# Swapping side chains in a minibinder against an ArnR1-like winged helix domain

The target is the ArnR1-like winged helix-turn-helix domain-containing protein of Nitrosopumilus ureiphilus.

Target sequence: MSKKGFYDIFEYLMKHESMYYNEILKYAQNNKIVDSRASITTMLNWMVSFGLLERHEITDVRPMRTKYNVSKKGQSALNKIKSVDL

Starting minibinder: SEEEREFEILKELFKDMKISEKNINKMIDDLKSAVDELEKSKKPNPNDIREFKFFVAIMQAYLDSRNDEDKEAKKEFKKELDELERKLDRLQ

Structure prediction before any mutation:
């Protein structure tokens, strides 16, 4: 129970330069983190509001796509918590 | 416990973040809409309930830890979060 949800998404995004919304959704559903679009959308919006993620809208395609990357603040915060420098 | 450790880590992560009242309002409104969707479901997914309860707890802890300029806004936010917690408890 403890590693599912917010942390799993955050760590997954740290491993990738950026990810599209639907890629994040598929990951979360496949790993039973959350089940619905509403849940993942709420989680991502919260992470952006906390300044942990940056949202980019790709408007030159239809339908419009949205990408997310971990912000510099988010990278610093997670690195501080996990002590990745060993 | 593992859950307590994760919660403490997130509390520390968020305490230095200055989130505007406008953004706090939006975050709470988004959560209210998501919970309303869960309430309409015949069998809401327990993972969704768990994650939303976690977000309610995090925002409650964040509001408690920050030095607020506007105590009335903080009081109203906490009131809304308490109601969301009750709704989520009923869905379990």
């Amino acid at each position: 129970m403890s590693k599912k949800g917010f942390y799993d998404i955050f760590e997954y995004l740290m491993k990738h330069e950026s990810m599209y919304y639907n890629e994040i959704l598929k990951y979360a559903q496949n790993n039973k983190i959350v089940d619905s679009r509403a849940s993942i959308t709420t989680m991502l919006n919260w992470m952006v509001s906390f300044g942990l993620l940056e949202r980019h809208e790709i408007t030159d395609v239809r339908p419009m796509r949205t990408k997310y990357n971990v912000s510099k603040k988010g990278q610093s915060a997670l690195n501080k918590i996990k002590s990745v420098d060993l | 416990s593992e859950e307590e450790r994760e919660f403490e880590i997130l509390k520390e992560l968020f305490k230095d973040m200055k989130i505007s009242e406008k953004n706090i309002n939006k975050m709470i409104d988004d959560l209210k809409s998501a919970v309303d969707e869960l309430e309409k479901s015949k069998k809401p997914n327990p993972n969704d309930i768990r994650e939303f309860k976690f977000f309610v707890a995090i925002m409650q802890a964040y509001l408690d830890s920050r030095n607020d300029e506007d105590k009335e806004a903080k009081k109203e936010f906490k009131k809304e979060l308490d109601e969301l917690e009750r709704k989520l408890d009923r869905l379990q």

All structures and binding effects described here come from computational prediction, not from laboratory measurement.

## 1. p.Met59Arg

As a result of p.Met59Arg, much predicted affinity is lost relative to the starting design, our first reference. Met59, in binder helix 3, rests against target Trp46. With arginine there, the complex cannot be placed reliably, so there are no new contacts to read. A charged group may be poorly tolerated where a nonpolar chain covered the indole ring.

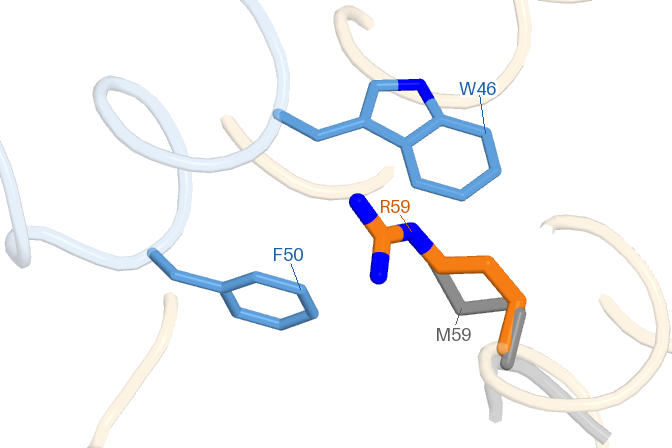
The p.Met59Arg swap, with the old side chain in gray, the new one in orange and target Trp46 and Phe50 in blue. Each close-up shows one of several predicted models, with close polar atoms joined by dashes; the text counts only contacts that most of the models share.

## 2. p.Asn47Trp

With p.Asn47Trp applied, predicted binding is roughly maintained, and the reference stands. Asn47, in binder helix 3, hydrogen-bonds to the backbone of Lys32 in a target loop. Tryptophan gives up that bond and lies along target Lys32, Val34 and Asp35, while binder Phe55 leaves target Trp46. The broader packing may just offset these losses.

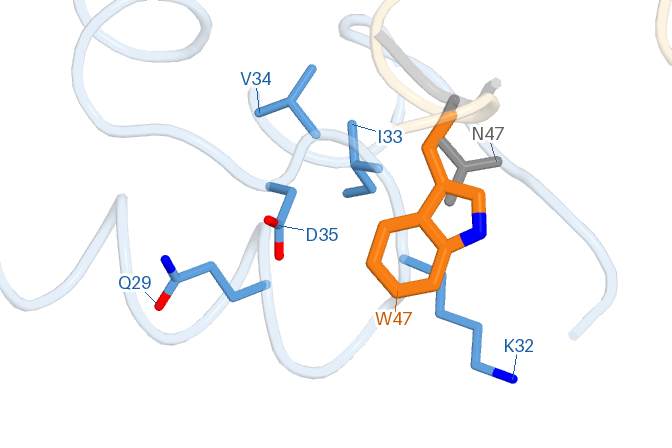
The p.Asn47Trp swap beside target Lys32, Ile33, Val34 and Asp35.

## 3. p.Ala34Val

Carrying p.Ala34Val, the modelled complex appears about as stable as the reference, and the swap is not kept. Alanine and valine alike only graze target Thr42 from binder helix 2. The added methyl groups seem to find nothing more to cover.

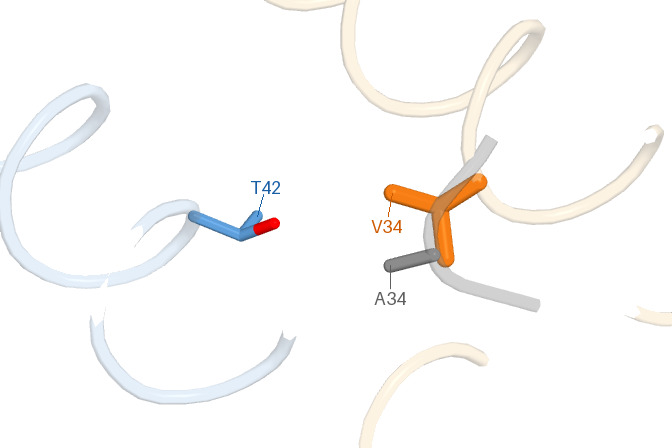
The p.Ala34Val swap near target Thr42.

## 4. p.Phe55Leu

Checked in silico, p.Phe55Leu looks like a large upgrade, and this mutant becomes the reference. In binder helix 3, Phe55 touches target Phe6, Met43 and Trp46; leucine keeps only Trp46 in this model. Binder Leu10 also loses target Phe6.

The gains lie nearby. Binder Asp48 now meets target Asp35 and hydrogen-bonds to the backbone of target Ser36, and binder Glu51 bonds to the backbone of target Gly5. A smaller hydrophobic side chain plausibly lets the helix settle so that its polar groups reach their partners.

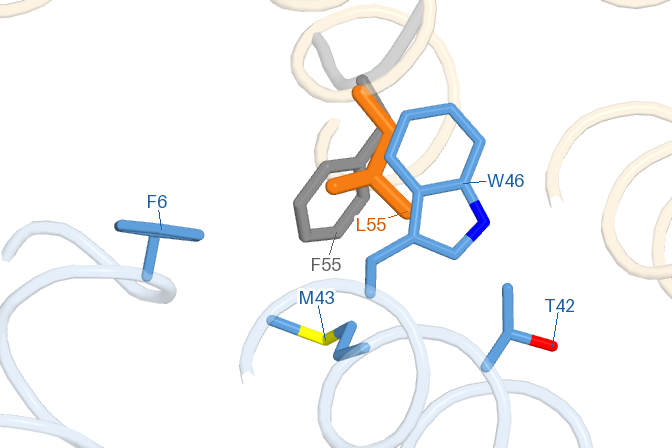
The p.Phe55Leu swap among target Phe6, Thr42, Met43 and Trp46.

## 5. p.Phe52Tyr

As a result of p.Phe52Tyr, predicted affinity falls, and the reference stands. Either ring sits against target Ser39 and Thr42 from binder helix 3. Elsewhere, binder Asn23 and Asn45 gain hydrogen bonds to target Ser49 and Asp35, but binder Met27 and Asn47 lose theirs to target Trp46 and Lys32. The extra hydroxyl may nudge the binder into a less favorable position.

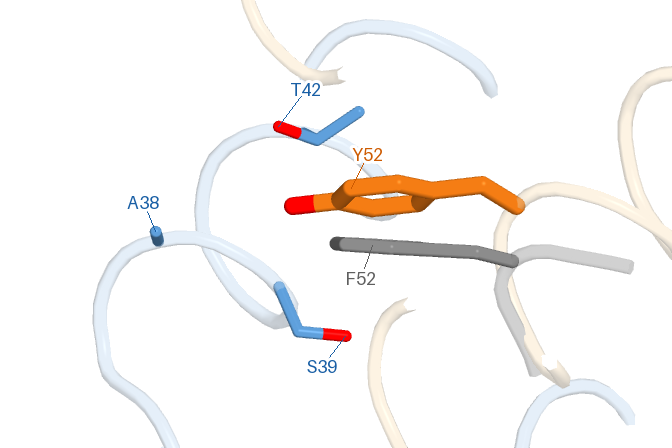
The p.Phe52Tyr swap facing target Ala38, Ser39 and Thr42.

## 6. p.Glu51Ala

With p.Glu51Ala applied, binding is expected to be maintained, and the reference is unchanged. Glu51, in binder helix 3, hydrogen-bonds to the backbone of target Gly5 and Phe6 and leans on target Gly5, Val34 and Met43. Alanine merely brushes the last two. The contacts do not explain why this costs so little, though the bonds may only repay the price of taking a carboxylate out of water.

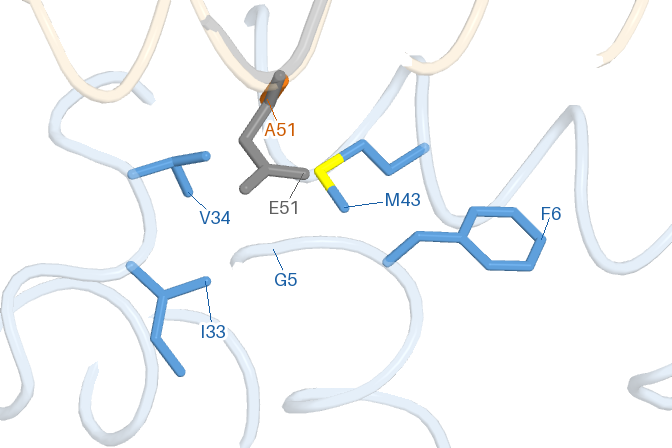
The p.Glu51Ala swap with target Gly5, Phe6, Val34 and Met43.

## 7. p.Glu51Asn

Carrying p.Glu51Asn, the predicted complex appears about as stable as the reference, which stays. Asparagine retains the packing against target Val34 and Met43 without glutamate's backbone bonds, and binder Arg50 gains a bond to the backbone of target Lys4. Together with the alanine mutant, this suggests that binder position 51 is more tolerant than its contacts imply.

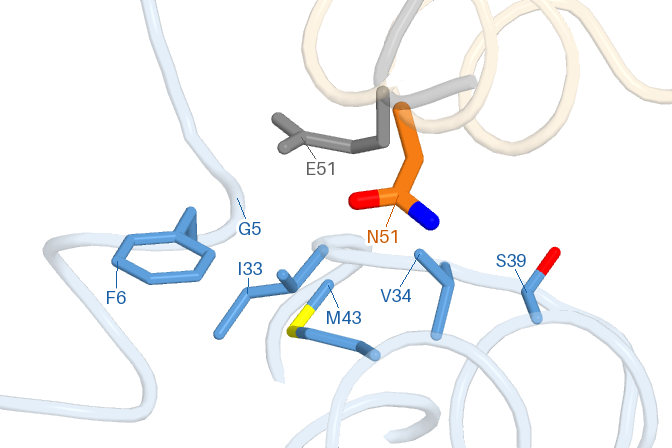
The p.Glu51Asn swap with target Gly5, Phe6, Val34 and Met43.

## 8. p.Lys26Asp and p.Lys32Glu

Checked in silico, p.Lys26Asp with p.Lys32Glu looks like a wash, and neither is kept. Both positions lie in binder helix 2, with no lasting hold on the target before or after. Binder Leu55 picks up target Phe6, but reversing these charges away from the interface otherwise seems to matter little.

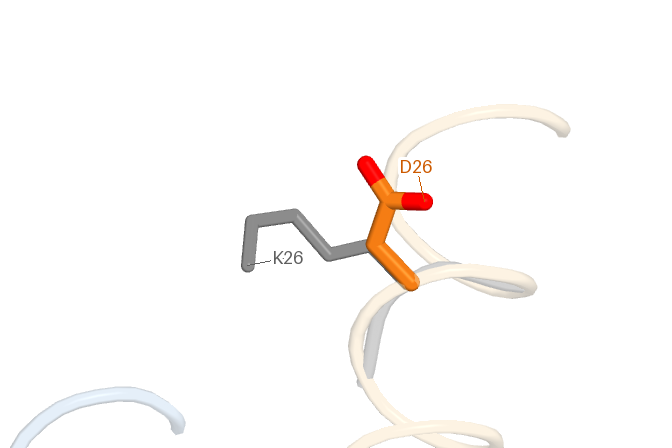
The p.Lys26Asp swap, with no target residue near enough to draw.

## 9. p.Asn47Asp

As a result of p.Asn47Asp, the mutant is predicted to lose affinity, so the reference remains. The hydrogen bond from binder Asn47 to the backbone of target Lys32 disappears, and aspartate only skims target Lys32, Ile33 and Val34. Asparagine's amide can donate to a backbone carbonyl, whereas a carboxylate of similar shape cannot, which is a likely reason for the loss.

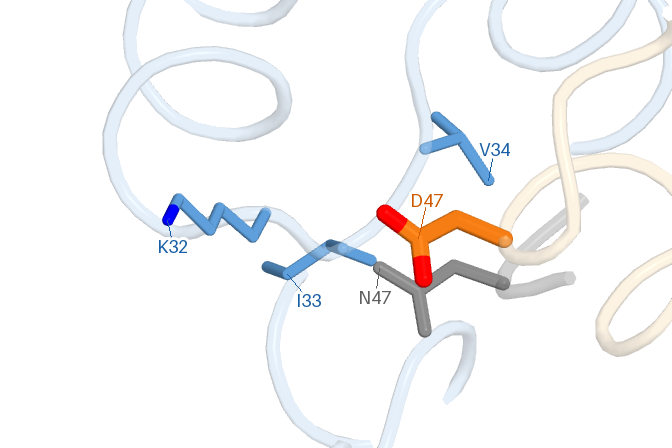
The p.Asn47Asp swap next to target Lys32, Ile33 and Val34.

## 10. p.Asn47Ile

With p.Asn47Ile applied, predicted binding is reduced, and the swap is dropped. Isoleucine lies against target Lys32 and Val34 but cannot replace asparagine's hydrogen bond. Binder Asp48 also loses target Val34 and comes near the like charge of target Asp35. This packing seems to compensate less well than tryptophan's did, although that mutant had an earlier reference.

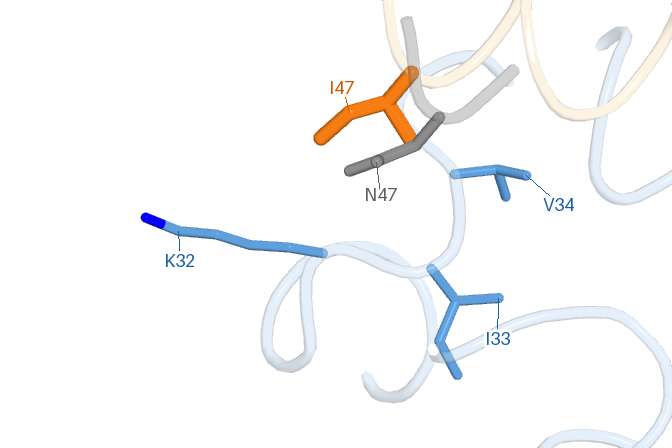
The p.Asn47Ile swap next to target Lys32, Ile33 and Val34.

## 11. p.Arg50Met

Carrying p.Arg50Met, the modelled complex appears less stable than the reference, which is retained. Arg50, in binder helix 3, only grazes target Ile33, and methionine makes no persistent contact. Binder Asp48 again approaches target Asp35. Arginine's positive charge might ease that repulsion, but the same approach occurs in the Glu51 mutants without a penalty, so the explanation is uncertain.

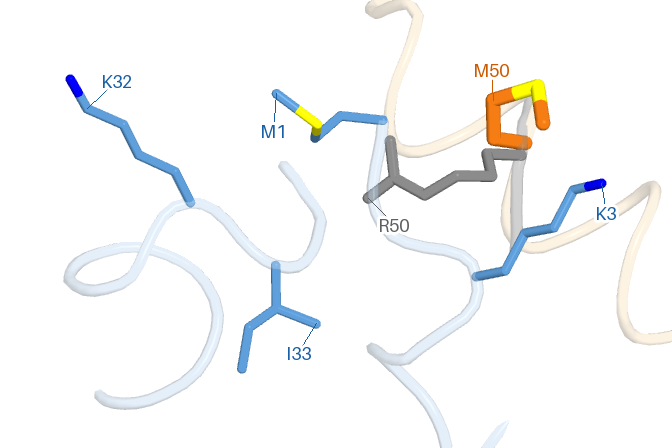
The p.Arg50Met swap near target Met1, Lys3, Lys32 and Ile33.

## 12. p.Ile9Ala and p.Phe14Leu

Checked in silico, p.Ile9Ala with p.Phe14Leu looks like an upgrade, and both pass into the new reference. Each shrinks a side chain in binder helix 1. Ala9 keeps isoleucine's contact with target Ile81 but releases target Val84, while Leu14 rests on target Phe50 as phenylalanine did.

Binder Glu6 and Leu10 now reach target Ile81, and binder Arg50 hydrogen-bonds to the backbone of target Ile33. Less bulk may let the helix lie closer, but neither swap can be credited alone.

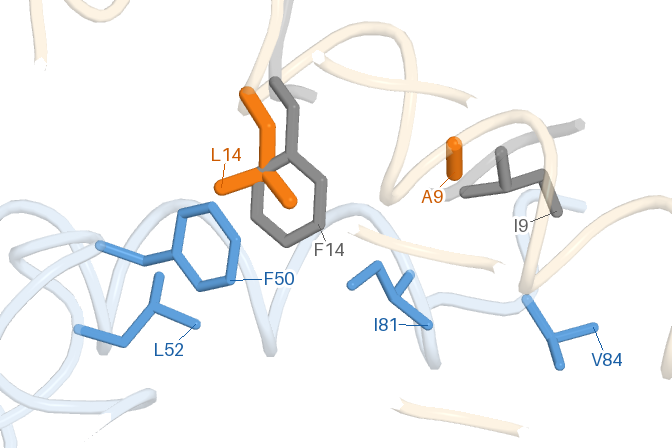
The p.Ile9Ala and p.Phe14Leu swaps with target Phe50, Leu52, Ile81 and Val84.

## 13. p.Leu14Tyr

As a result of p.Leu14Tyr, predicted affinity drops sharply, and the reference keeps its leucine. Tyrosine still touches target Phe50, but the previous gains vanish: binder Glu6 and Leu10 leave target Ile81, and binder Arg50 loses its bond to target Ile33. Those contacts are also absent with phenylalanine at binder position 14, so a ring here may prop helix 1 away. Burying the hydroxyl could add a further cost.

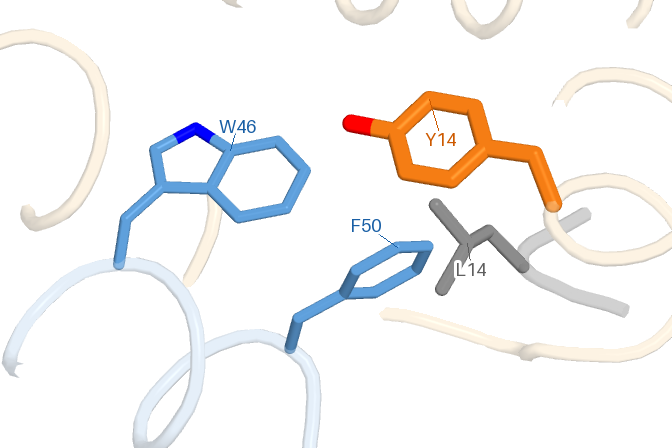
The p.Leu14Tyr swap beside target Trp46 and Phe50.

## 14. p.Phe7His

With p.Phe7His applied, binding is presumably maintained in the model, and the reference stays. Phe7, in binder helix 1, hardly reaches target Tyr7, and histidine has no stable partner on the target. Binder Glu6 trades target Ile81 for a salt bridge with target Lys4, while binder Ala9 and Leu10 lose target Ile81 and Tyr7, respectively. These shifts may roughly cancel.

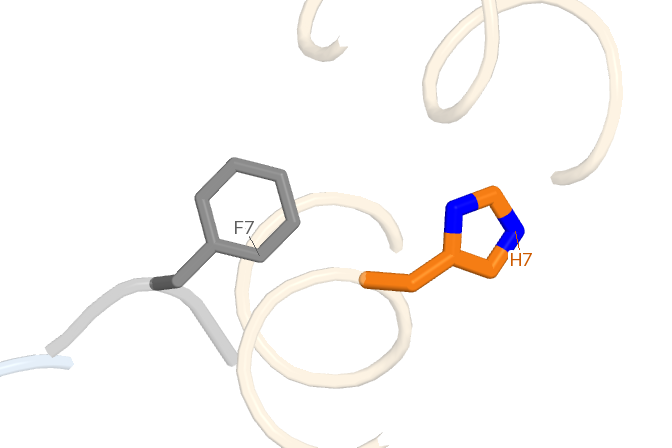
The p.Phe7His swap, with the old binder overlaid on the new pose and no target residue near enough to draw.

## 15. p.Phe52Tyr and p.Ile58Arg

Carrying p.Phe52Tyr and p.Ile58Arg, the predicted complex appears far less stable than the reference, and both swaps are discarded. In binder helix 3, Phe52 covers target Ser39 and Thr42, and Ile58 contacts target Phe6 and Phe50. The mutant yields no trustworthy pose. Tyrosine alone was already unfavorable in an earlier reference, and a charge among aromatic rings may add to the damage, but the arginine is not tested separately.

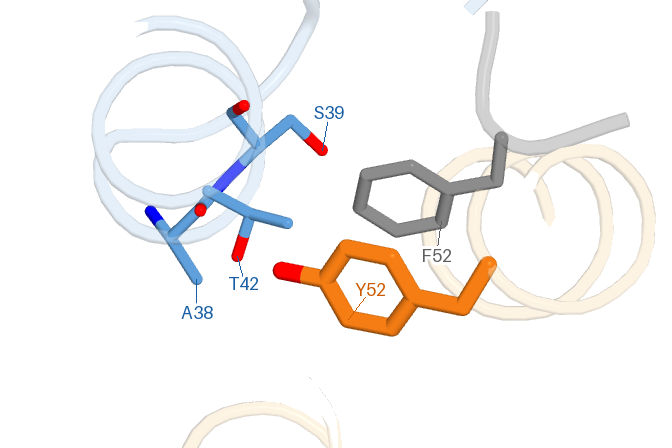
The p.Phe52Tyr swap facing target Ala38, Ser39 and Thr42.

## 16. p.Leu31Ile and p.Phe54Trp

Checked in silico, p.Leu31Ile with p.Phe54Trp looks like a large downgrade, and the reference holds. Leu31, in binder helix 2, sits against target Thr42 and Trp46, which isoleucine scarcely reaches. In helix 3, Trp54 keeps phenylalanine's partners, target Lys4, Phe6 and Tyr7. Binder Met27 and Arg50 lose their hydrogen bonds to target Trp46 and Ile33. Either the altered branching or the larger ring could disturb the fit.

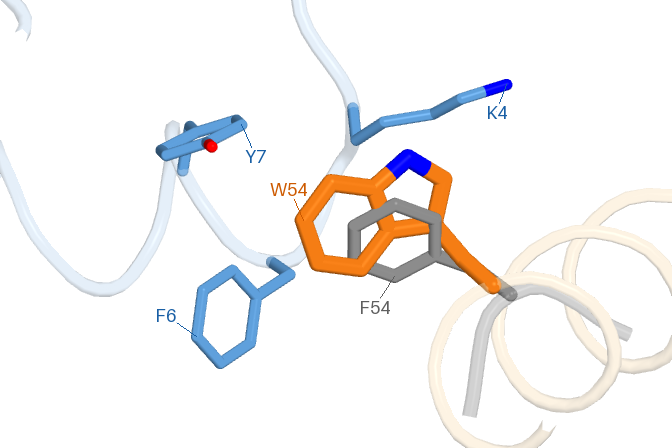
The p.Phe54Trp swap against target Lys4, Phe6 and Tyr7.

## 17. p.Leu10Gly and p.Met17Leu

As a result of p.Leu10Gly and p.Met17Leu, much predicted affinity is lost, and neither swap is kept. Leu10, in binder helix 1, packs against target Tyr7 and Ile81; glycine offers only a backbone hydrogen bond to Tyr7. In the following binder loop, Leu17 touches target Phe50 just as methionine did. Glycine removes packing and tends to destabilize helices, making it the likelier cause, though the pair does not isolate it.

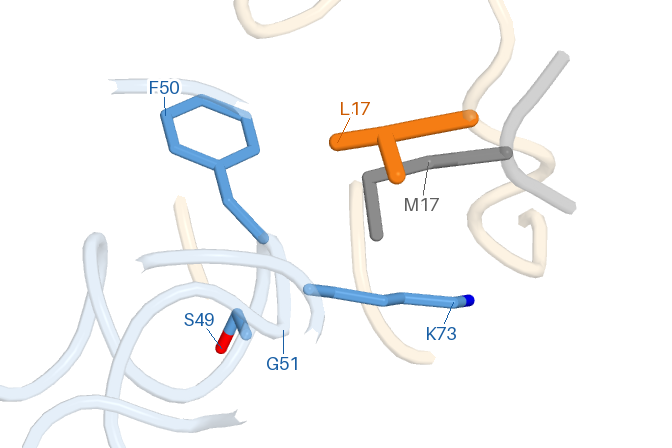
The p.Met17Leu swap near target Ser49, Phe50, Gly51 and Lys73.

## 18. p.Asn47Phe

With p.Asn47Phe applied, binding is expected to weaken, and the reference is unchanged. The ring leans on target Lys32 in place of asparagine's bond to that residue's backbone. Binder Phe54 and Ile58 also lose target Lys4 and Phe6, respectively. Like isoleucine, phenylalanine covers less of the loop than tryptophan did, perhaps too little to pay for the missing bond.

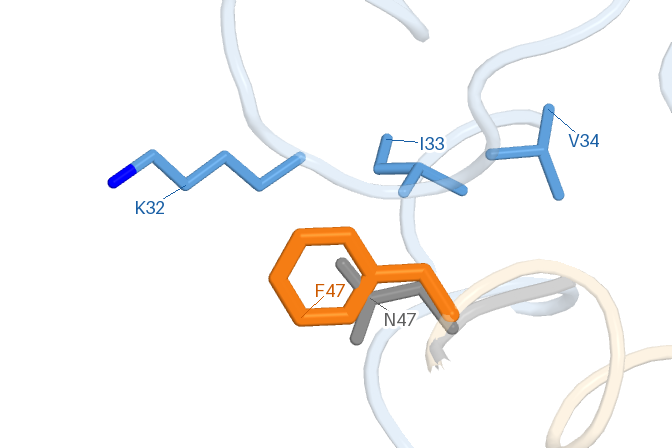
The p.Asn47Phe swap next to target Lys32, Ile33 and Val34.

## 19. p.Leu13Ala

Carrying p.Leu13Ala, the modelled complex appears more stable than the reference, and this mutant takes its place. Leu13, in binder helix 1, contacts target Ala77, Lys80 and Ile81, whereas alanine touches only Ala77. In return, binder Leu10 gains target Phe6, binder Leu14 gains target Leu52, and binder Arg50 gains target Lys4. A small, helix-favoring residue plausibly lets its neighbors move in.

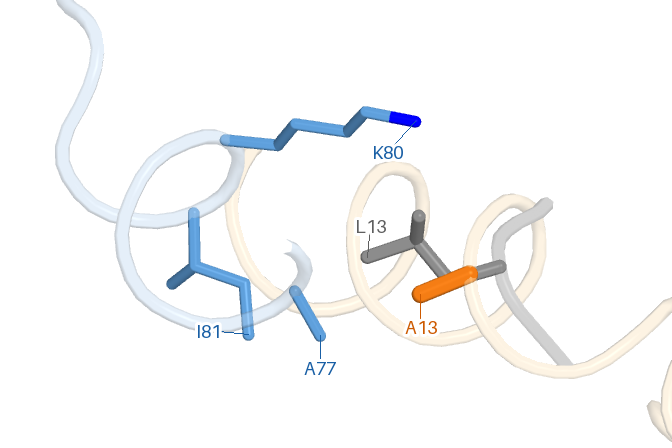
The p.Leu13Ala swap facing target Ala77, Lys80 and Ile81.

## What the target wants from a binder

The best design combines p.Ile9Ala, p.Leu13Ala, p.Phe14Leu and p.Phe55Leu. It is predicted to bind far better than the starting design, with a confidently modelled interface.

Final minibinder: SEEEREFEALKEALKDMKISEKNINKMIDDLKSAVDELEKSKKPNPNDIREFKFLVAIMQAYLDSRNDEDKEAKKEFKKELDELERKLDRLQ

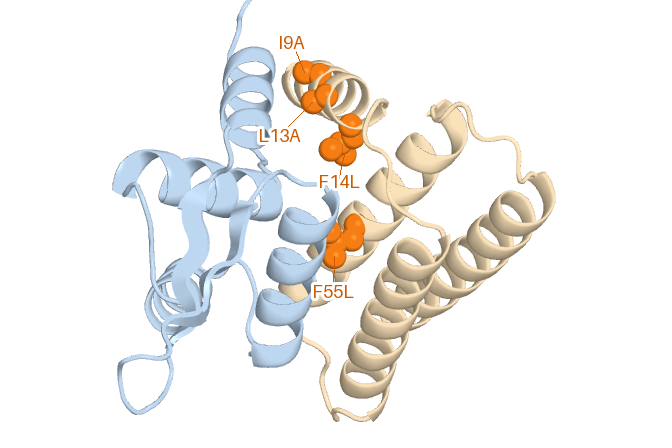
The final complex, with the target in pale blue, the binder in pale orange and the side chains changed from the start as orange spheres.

The predictions favor nonpolar side chains over the target's Phe6, Met43, Trp46 and Phe50. Binder Leu55, Ile58 and Met59 supply much of this cover, with Leu55 reaching Phe6, Met43 and Trp46 in the final model. Binder Leu14, Met17, Ile19, Met27, Leu31 and Tyr62 surround the same patch, flanked by Phe52 and Phe54. Several of these are never swapped alone, so their importance is inferred from contacts.

Size matters too. The predictions favor leucine over an aromatic ring at binder position 55, and probably at 14. Facing target Ala77 and Ile81, they favor alanine at binder position 13 and, as part of a pair, at 9, with Leu10 left to do the packing.

Along the target loop from Lys32 to Ser36, the predictions favor keeping binder Asn47 and Arg50, which hydrogen-bond to its backbone. Binder Asp48 bonds there as well, though it is untested. Binder positions 7, 26, 32, 34 and 51 tolerate the swaps tried.

The predictions argue against arginine at binder position 59, tyrosine at 14 or 52, methionine at 50, and aspartate, isoleucine or phenylalanine at 47. Arg58, Gly10, Ile31 and Trp54 in the binder are suspect, but each appears only in a pair. Overall, the models favor compact hydrophobic side chains that seem to let the helices sit close, with polar groups at the edge reaching the target's backbone.